# A minibinder on the surface of a Eubacteriales antirepressor

The surface covered by this binder was mostly helical, with a few strand and loop residues alongside, and it mixed nonpolar side chains with polar and charged ones. It belonged to an antirepressor from Eubacteriales, of which our sequence may be a single domain. Everything said here about structures and binding came from computation, not measurement.

The target: MKRDLKVTGTTEILGIEVPVIEGGFGSNQKVMLSKTIAEIHDTEVKHINELINSNIDEFEEGVDIVDLKVVDTIDYNLENLGMNKMQISKSQNIYLLSEQGYMTLVMLMRTNKAKEIRKQIRKQYFAMREIINSDEDLKKELAYKLMVGGIGSIEAHKQLVALETRPLLQKIEKDKDKVEFAETVQRSNDTVDFNAFSKILSNEGIIIGRNKLFELLRNEDVLMTGVNHNQPYQRYVKQGYFKVIEYIKNEKIGFKTVITGKGQQWLIKLFKDNKLNKTA

The starting minibinder, 93 residues long: MSKKEVIRKIIKVLEGLKEKSPSVSDIIDLVIMHLRRIIGSDDDDKNNKLLRHLIRVLGPLANIMAIFEPKRARYLKELIEELREIIDEEDNS

The two are predicted to dock like this:
């Protein structure tokens, strides 16, 4: 799919009227031409392009930067972006930068504007560090990452903020889920073994032990017999009802079958619909 | 405006910044989480201490974002100053 570029208006930055451009990186994020960056920083686009080209390893293509002279995956008209035909024909590169790409460029630039932006990044970093109301282990891990990652890199700053927020966000998610857990939305990772499932069936009014459950499912051609004893047939694995887990015990490979949330609901319905012959 | 009304406006501005500025999304989420906890709390002394810390994050954030979101950044700076004035009056009374 092509990623559209769209001029959504104009705005004023430091007394300069510049186009507001969105898109180009798989989202409707705001983006900036290297020409515009040169204007904001009171420098020439040639110097910006030389700085980018000399340090291209610092930029992730398609995330930080795109060269509009090269890519054919972005639907654009360069004249609608404010470039005349002379500018287009004379340029070897027409760089579009995401916000992340611009911050990478700022780390490399020596303009007064770049120095001020780096100062604001440092201020934000230390202010965030003071906000963390975390336990001592998180504080130690965070201090280590700050020392290792340095404070001059926008990517290190991003990773640090993600680290600082993760435990708090995980706590919030856990507390929010307690009331809504009654929905039986089982992801493929929410599995139980057959002993636990036998207990779940008992709560549904279906009294069957683990060994009888294995026997029943083998008789119904859900689980295999013989050398692959109690492994599910592949069609049921592909339908997402079971998983087969490899393990090593006593230097031998073993297999254990577990039942997904989807599989639990499927089997309960089969029992309740009397499609499994549970007597005998 | 009341303190909680200013905080709600700050949250709304931050949500708008987040949608168009993925590079600062995690910082914004953390600040919004704390601001929402403050709205739901009656402990004004703890709240004002936390708000002063959040303002120290929000000021640089607004300056960083002014390049890509100048109108929202300007409005955020105005709200931050309003909030600081309210907190200063509360702490001095």
């Amino acid at each position: 799919m092509k990623r559209d570029l769209k001029v959504t208006g104009t705005t004023e930055i430091l007394g300069i009227e510049v186009p507001v451009i969105e898109g180009g990186f798989g989202s409707n994020q705001k983006v900036m031409l290297s020409k515009t960056i040169a204007e904001i920083h009171d420098t020439e686009v040639k110097h910006i392009n030389e700085l980018i080209n000399s340090n291209i390893d610092e930029f992730e293509e398609g995330v930080d930067i795109v060269d509009l002279k090269v890519v054919d995956t972005i639907d654009y008209n360069l004249e609608n972006l404010g470039m005349n035909k002379m500018q287009i024909s004379k340029s070897q590169n027409i760089y579009l930068l995401s916000e992340q790409g611009y911050m990478t460029l700022v780390m490399l630039m020596r303009t007064n504007k770049a120095k001020e932006i780096r100062k604001q990044i440092r201020k934000q970093y230390f202010a965030m560090r003071e906000i963390i109301n975390s336990d001592e282990d998180l504080k130690k891990e965070l201090a280590y990452k700050l020392m290792v990652g340095g404070i001059g890199s926008i990517e290190a700053h991003k990773q640090l903020v993600a680290l600082e927020t993760r435990p708090l966000l995980q706590k919030i998610e856990k507390d929010k889920d307690k009331v809504e857990f009654a929905e039986t939305v089982q992801r493929s990772n929410d599995t139980v073994d057959f002993n636990a499932f036998s207990k779940i069936l008992s709560n549904e009014g279906i009294i069957i032990g683990r060994n009888k459950l294995f026997e029943l499912l083998r008789n119904e051609d859900v689980l295999m017999t013989g050398v692959n004893h109690n492994q599910p047939y592949q069609r049921y694995v592909k339908q997402g009802y079971f998983k087969v887990i490899e393990y090593i015990k006593n230097e031998k490979i073993g297999f254990k079958t577990v039942i997904t949330g989807k599989g639990q609901q499927w089997l309960i319905k089969l029992f309740k619909d009397n499609k499994l012959n549970k007597t005998a | 405006m009341s303190k909680k009304e200013v905080i709600r406006k700050i949250i709304k501005v931050l949500e708008g910044l987040k949608e168009k500025s993925p590079s600062v999304s995690d910082i914004i989420d953390l600040v919004i989480m704390h601001l929402r906890r403050i709205i739901g709390s009656d402990d004004d002394d703890k709240n004002n201490k936390l708000l002063r810390h959040l303002i120290r994050v929000l000021g640089p954030l607004a300056n960083i974002m002014a390049i890509f979101e100048p109108k929202r950044a300007r409005y955020l700076k105005e709200l931050i100053e309003e909030l600081r004035e309210i907190i200063d009056e509360e702490d001095n009374s």

Each mutant was built on the best design so far, which we will call the reference, and compared with it. The starting design, which could not be placed reliably on the target, served as the first reference.

## Binder helices 2 and 3

The first mutant combined D26E and R37G in helix 2, F68I in helix 3 and E69H in the following loop. Predicted affinity for the target worsened. Neither design had a dependable placement, so no contact could be blamed.

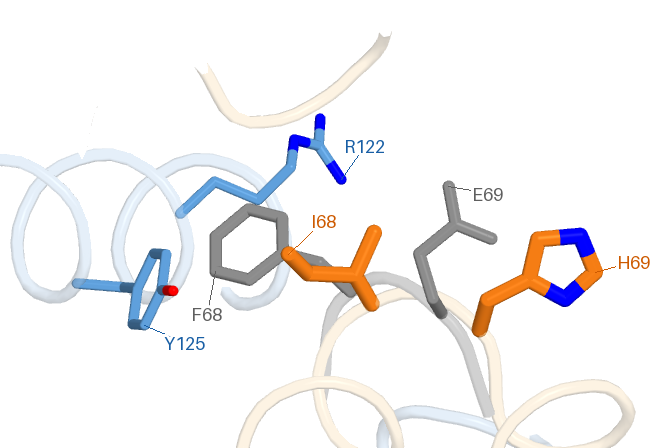
F68I and E69H near target R122 and Y125, with the old binder laid onto the new pose, old side chains in gray, new ones in orange and target residues in blue. These views use one predicted model apiece and draw its polar contacts as dashes; only those that persist from model to model count as bonds in the text.

Next came I67W in helix 3, and the binder's computed hold loosened. Tryptophan is much bulkier than isoleucine, but with the docking uncertain, we could not tell whether crowding mattered.

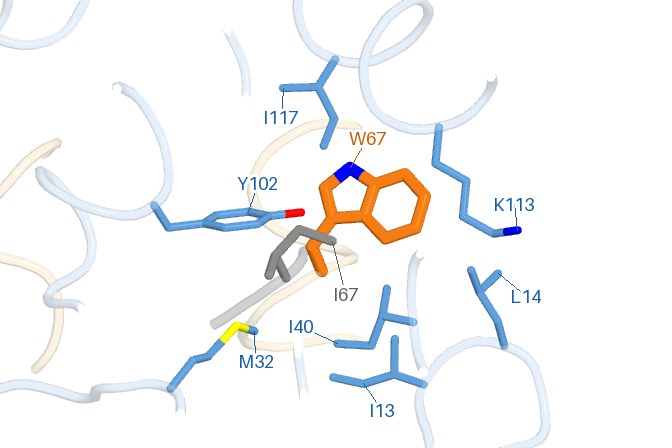
I67W among target I13, L14, M32, I40 and Y102.

Per the model, H53Y in helix 3 probably impaired recognition of the target. A larger aromatic ring replaced the imidazole, and there was again no trustworthy geometry to explain the result.

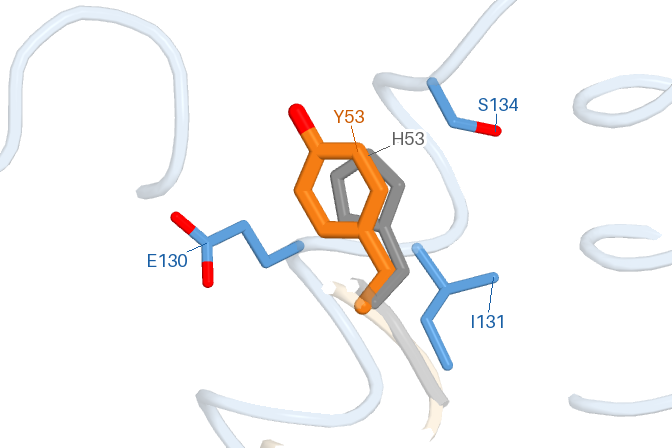
H53Y beside target E130, I131 and S134, with the old binder overlaid on the new pose.

Against the reference, the mutant with S23Y and R37W ranked lower for predicted binding. Helix 2 traded a small hydroxyl and a positive charge for aromatic bulk, and its position on the target stayed unresolved.

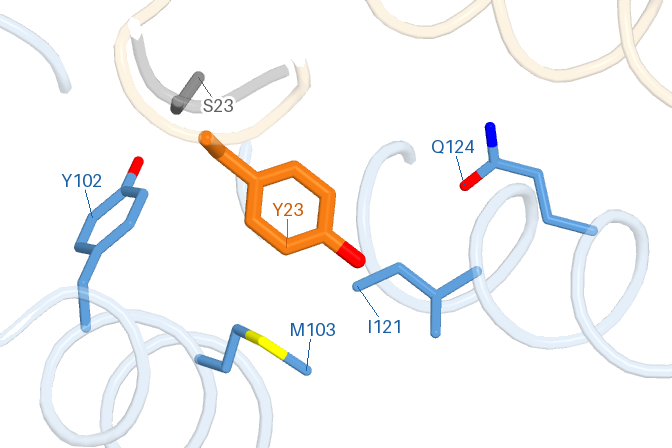
S23Y near target Y102, M103, I121 and Q124, with the old binder overlaid on the new pose.

With L54F built into helix 3, the target was predicted to find the binder a looser partner. The edit kept the site nonpolar while changing its shape, but no reliable contacts showed why that hurt.

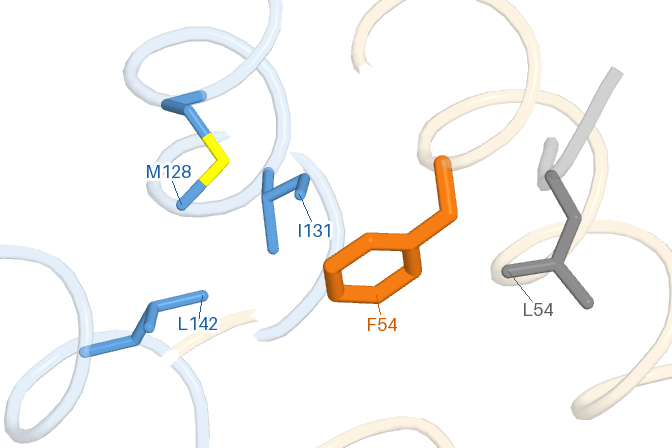
L54F with target M128, I131 and L142.

R56V and F68N came together in helix 3, and modelled affinity fell. One removed a charge and the other an aromatic ring, and the still uncertain complex could not separate their effects.

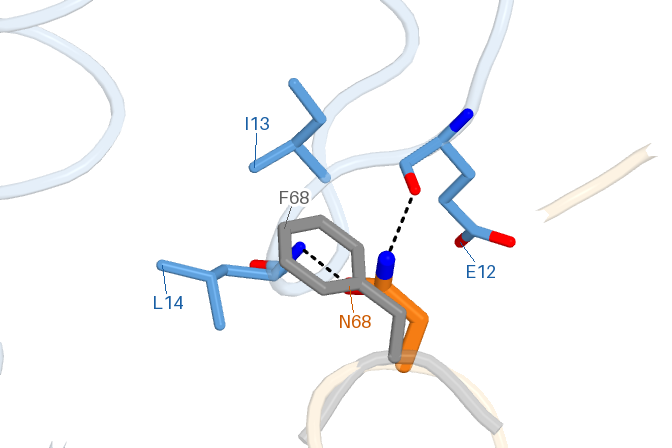
F68N near target E12, I13 and L14, with the old binder overlaid on the new pose.

Then came F68R alone, and the predicted hold was looser. Although the binder remained unplaced, every mutant lacking F68 had now lost ground, suggesting that the ring was useful.

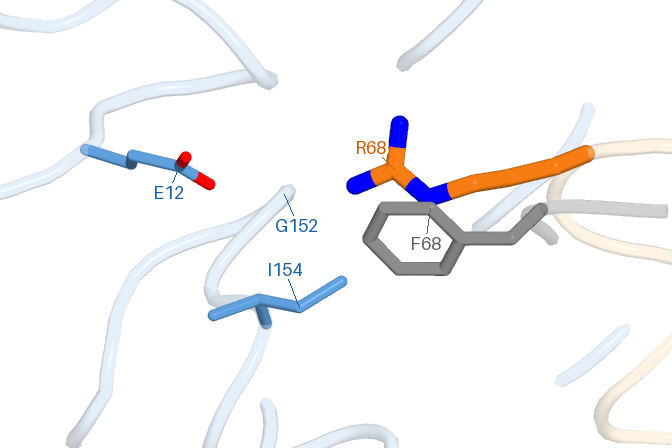
F68R near target E12, G152 and I154, with the old binder overlaid on the new pose.

According to the model, G59E in helix 3 probably enhanced recognition, and this mutant became the reference. The binder now had a credible placement, with E59 just grazing target Q120. So faint a contact explained little. Glutamate favors a helix more than glycine does, so the edit may have steadied the binder itself.

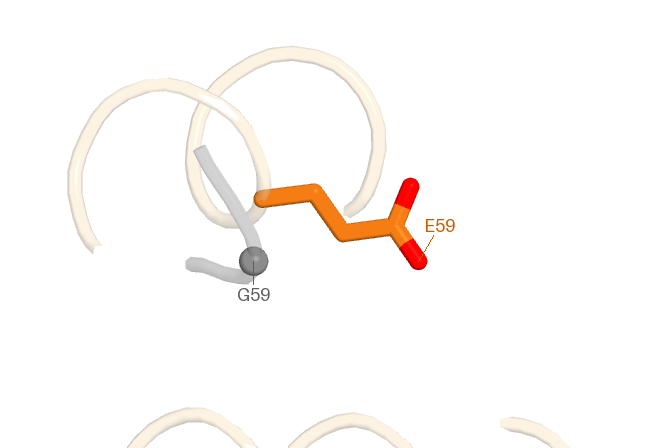
G59E, with no target residue close enough to be drawn.

## Where binder helix 1 meets helix 2

Compared with that reference, the V24M mutant ranked higher for predicted binding and was carried forward. In helix 2, V24 had made no consistent contact, whereas M24 brushed target E99, M103 and Q124. The longer, flexible side chain may have reached the surface more easily. The contacts were only a partial explanation, since binder V57 stopped resting on target I131, and binder I67 left target I40.

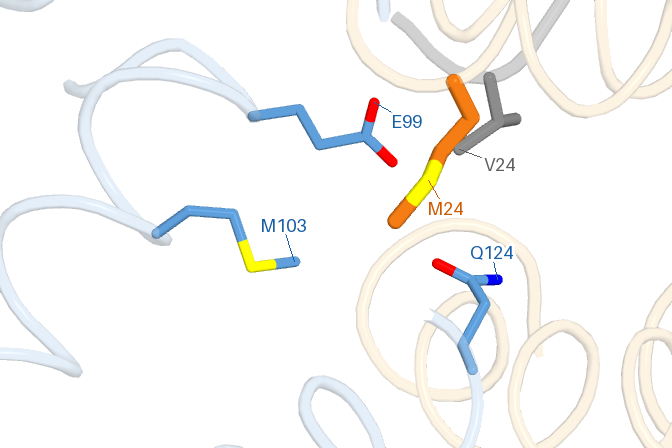
V24M with target E99, M103 and Q124.

Given K20F in helix 1 and P22S in helix 2, the binder was predicted to be a far looser partner, so the reference stood. Binder K20 had formed a salt bridge with target E22 and a hydrogen bond to the backbone of target N28, while binder P22 had leaned on target Q29. The mutant could no longer be placed with confidence. Losing a rigid proline at the start of the helix, or adding a bulky ring nearby, might have disturbed this corner, but neither edit was tested alone.

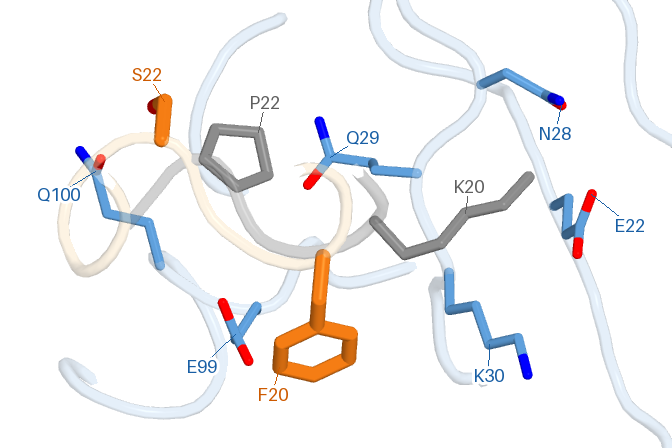
K20F and P22S near target E22, N28 and Q29, with the mutant laid onto the earlier design's pose.

## The target helix around I131

The next mutant paired L30F in helix 2 with A66M in helix 3. Computed affinity improved, and both edits were kept. L30 had only skimmed target M128 and L142, but F30 settled against target M128, I131 and I132, a nonpolar patch suited to a broad ring. M66 lightly met target I13, where A66 had lacked a regular partner.

The binder also shifted. Its L50 gained contact with target I131, its K20 lost the links to target E22 and N28, and its P70 left target T11. F30 offered a plausible explanation, though its share was not isolated.

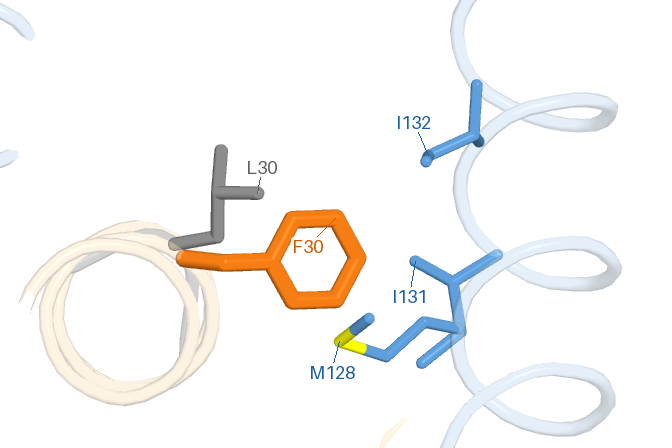
L30F with target M128, I131 and I132, with the old binder overlaid on the new pose.

With K12S in helix 1 and R56E in helix 3, the modelled hold loosened, and the pair was dropped. Position 12 had no lasting target contact in either form. R56 had grazed target K123, A127 and E130, while E56 grazed only A127. A negative charge near target E130 may have been unwelcome. The pose moved too: binder N63 and I64 lost their contacts with target Q120, although binder V57 gained a backbone hydrogen bond to target Q124 and binder I67 met target I40.

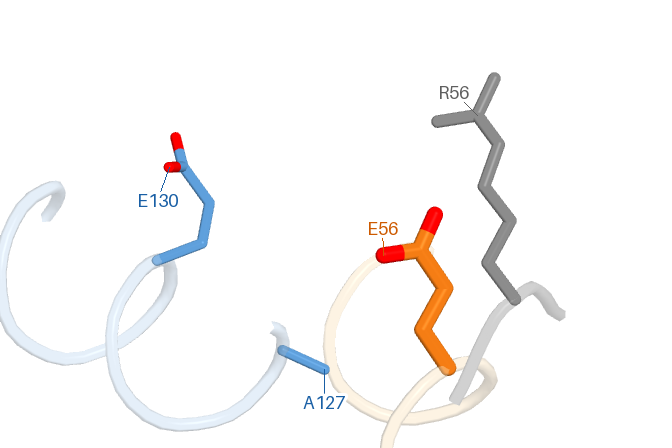
R56E beside target A127 and E130.

Per the model, H53K in helix 3 probably improved recognition, making this the new reference. Like the histidine, K53 lay against target E130 and I131, and it added a hydrogen bond to target S134. Recall that tyrosine had fared worse here, in the starting design. A flexible chain with a positive tip may suit this partly acidic spot better than a ring.

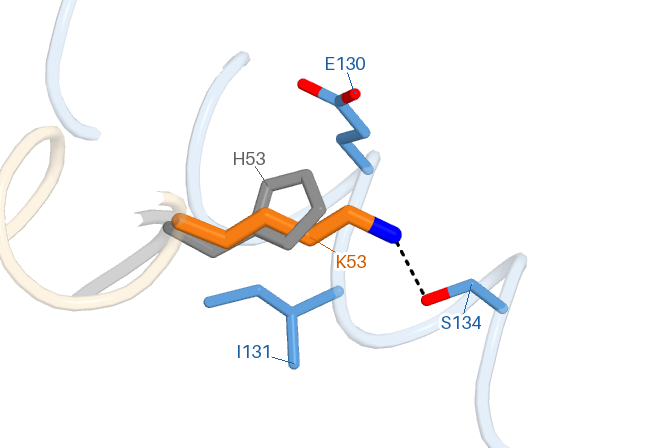
H53K beside target E130, I131 and S134.

## The face of binder helix 2

Set against the reference, the mutant with K18E and K20V in helix 1 and M33R and H34L in helix 2 ranked higher for predicted binding, and all four edits stayed. Position 18 had no stable target contact before or after, and V20 gave up the lysine's faint touch on target N28. M33 had brushed target L138, whereas R33 formed a salt bridge with target E141, albeit close to the positive target K145. L34 only skimmed target I131, on which H34 had rested.

Elsewhere, binder F68 gained packing against target S98, and binder R74 bonded to the backbone of target E12. The salt bridge may have helped, but the credit belonged to the group.

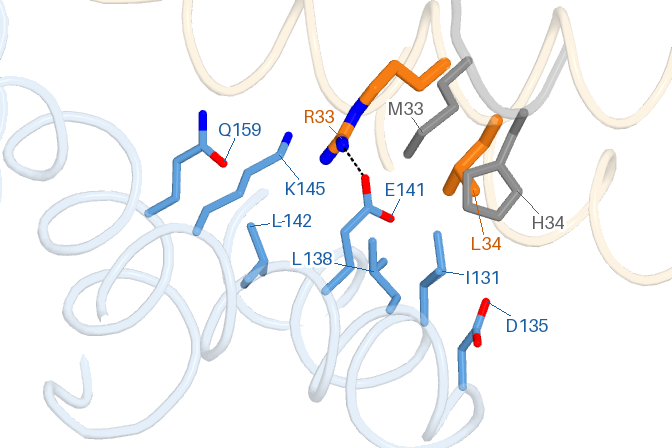
M33R and H34L among target I131, L138, E141 and K145.

Once S23R, D26H and I27Q went into helix 2 and V57S into helix 3, the target was expected to find a looser partner, and the reference was retained. S23 had hydrogen-bonded to target E99 through both backbone and side chain, while R23 instead lay against target Q100. Position 26 made no steady contact either way. I27 had nestled against target Q124 and M128, which Q27 scarcely reached. V57 had covered target A127 and M128; S57 kept the latter and hydrogen-bonded to target Q124.

Binder R33 also lost its salt bridge, though binder V31 and I67 gained packing on target M128 and I40, respectively. Weaker polar anchoring and thinner packing at positions 27 and 57 may both have contributed.

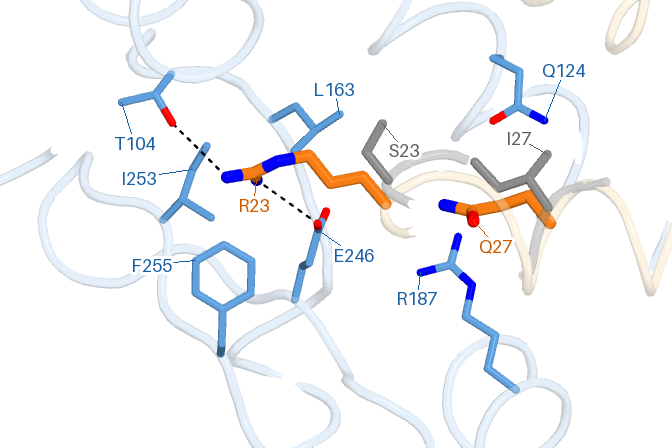
S23R and I27Q with target residues including T104, Q124 and L163, with the old binder overlaid on the new pose.

## The whole interface

The best design overall carried K18E, K20V, V24M, L30F, M33R, H34L, H53K, G59E and A66M. It ranked far above the start for predicted binding, and its interface was modelled with confidence.

Its sequence: MSKKEVIRKIIKVLEGLEEVSPSMSDIIDFVIRLLRRIIGSDDDDKNNKLLRKLIRVLEPLANIMMIFEPKRARYLKELIEELREIIDEEDNS

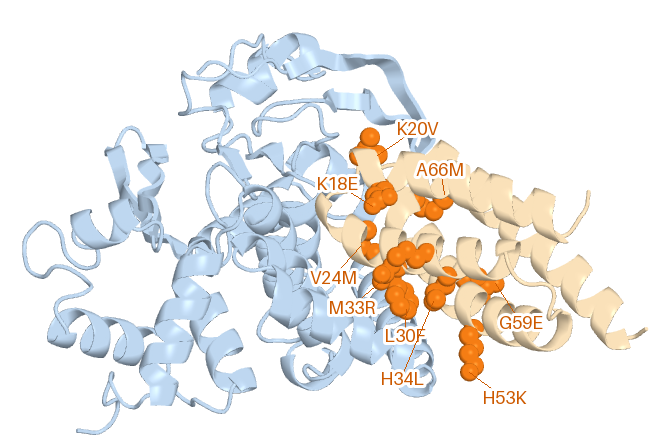
The final complex, with the target in pale blue, the binder in pale orange and side chains that differ from the start as orange spheres.

So what did this target want? The predictions favored nonpolar side chains at binder positions 27, 30, 54 and 57, covering target A127, M128, I131 and I132, with phenylalanine at 30 but leucine at 54. Binder P60, N63 and I64 continued the interface around target Q120, and binder I67 and the aromatic F68 covered target M32 and Y102.

Around that packing, they favored matched polar partners. Binder S21 and S23 hydrogen-bonded to target E99, binder R33, R37 and R56 paired with target E141, D135 and E130, respectively, and binder E69 paired with target K30. Single edits supported methionine at binder position 24, lysine at 53 and glutamate over glycine at 59.

The predictions argued against larger rings at binder positions 53, 54 and 67, and against replacing F68, though those comparisons lacked reliable poses. With evidence only from combined edits, they also discouraged reversing the charge at 56, putting bulk at 23, making 27 and 57 polar and, most sharply, pairing K20F with P22S.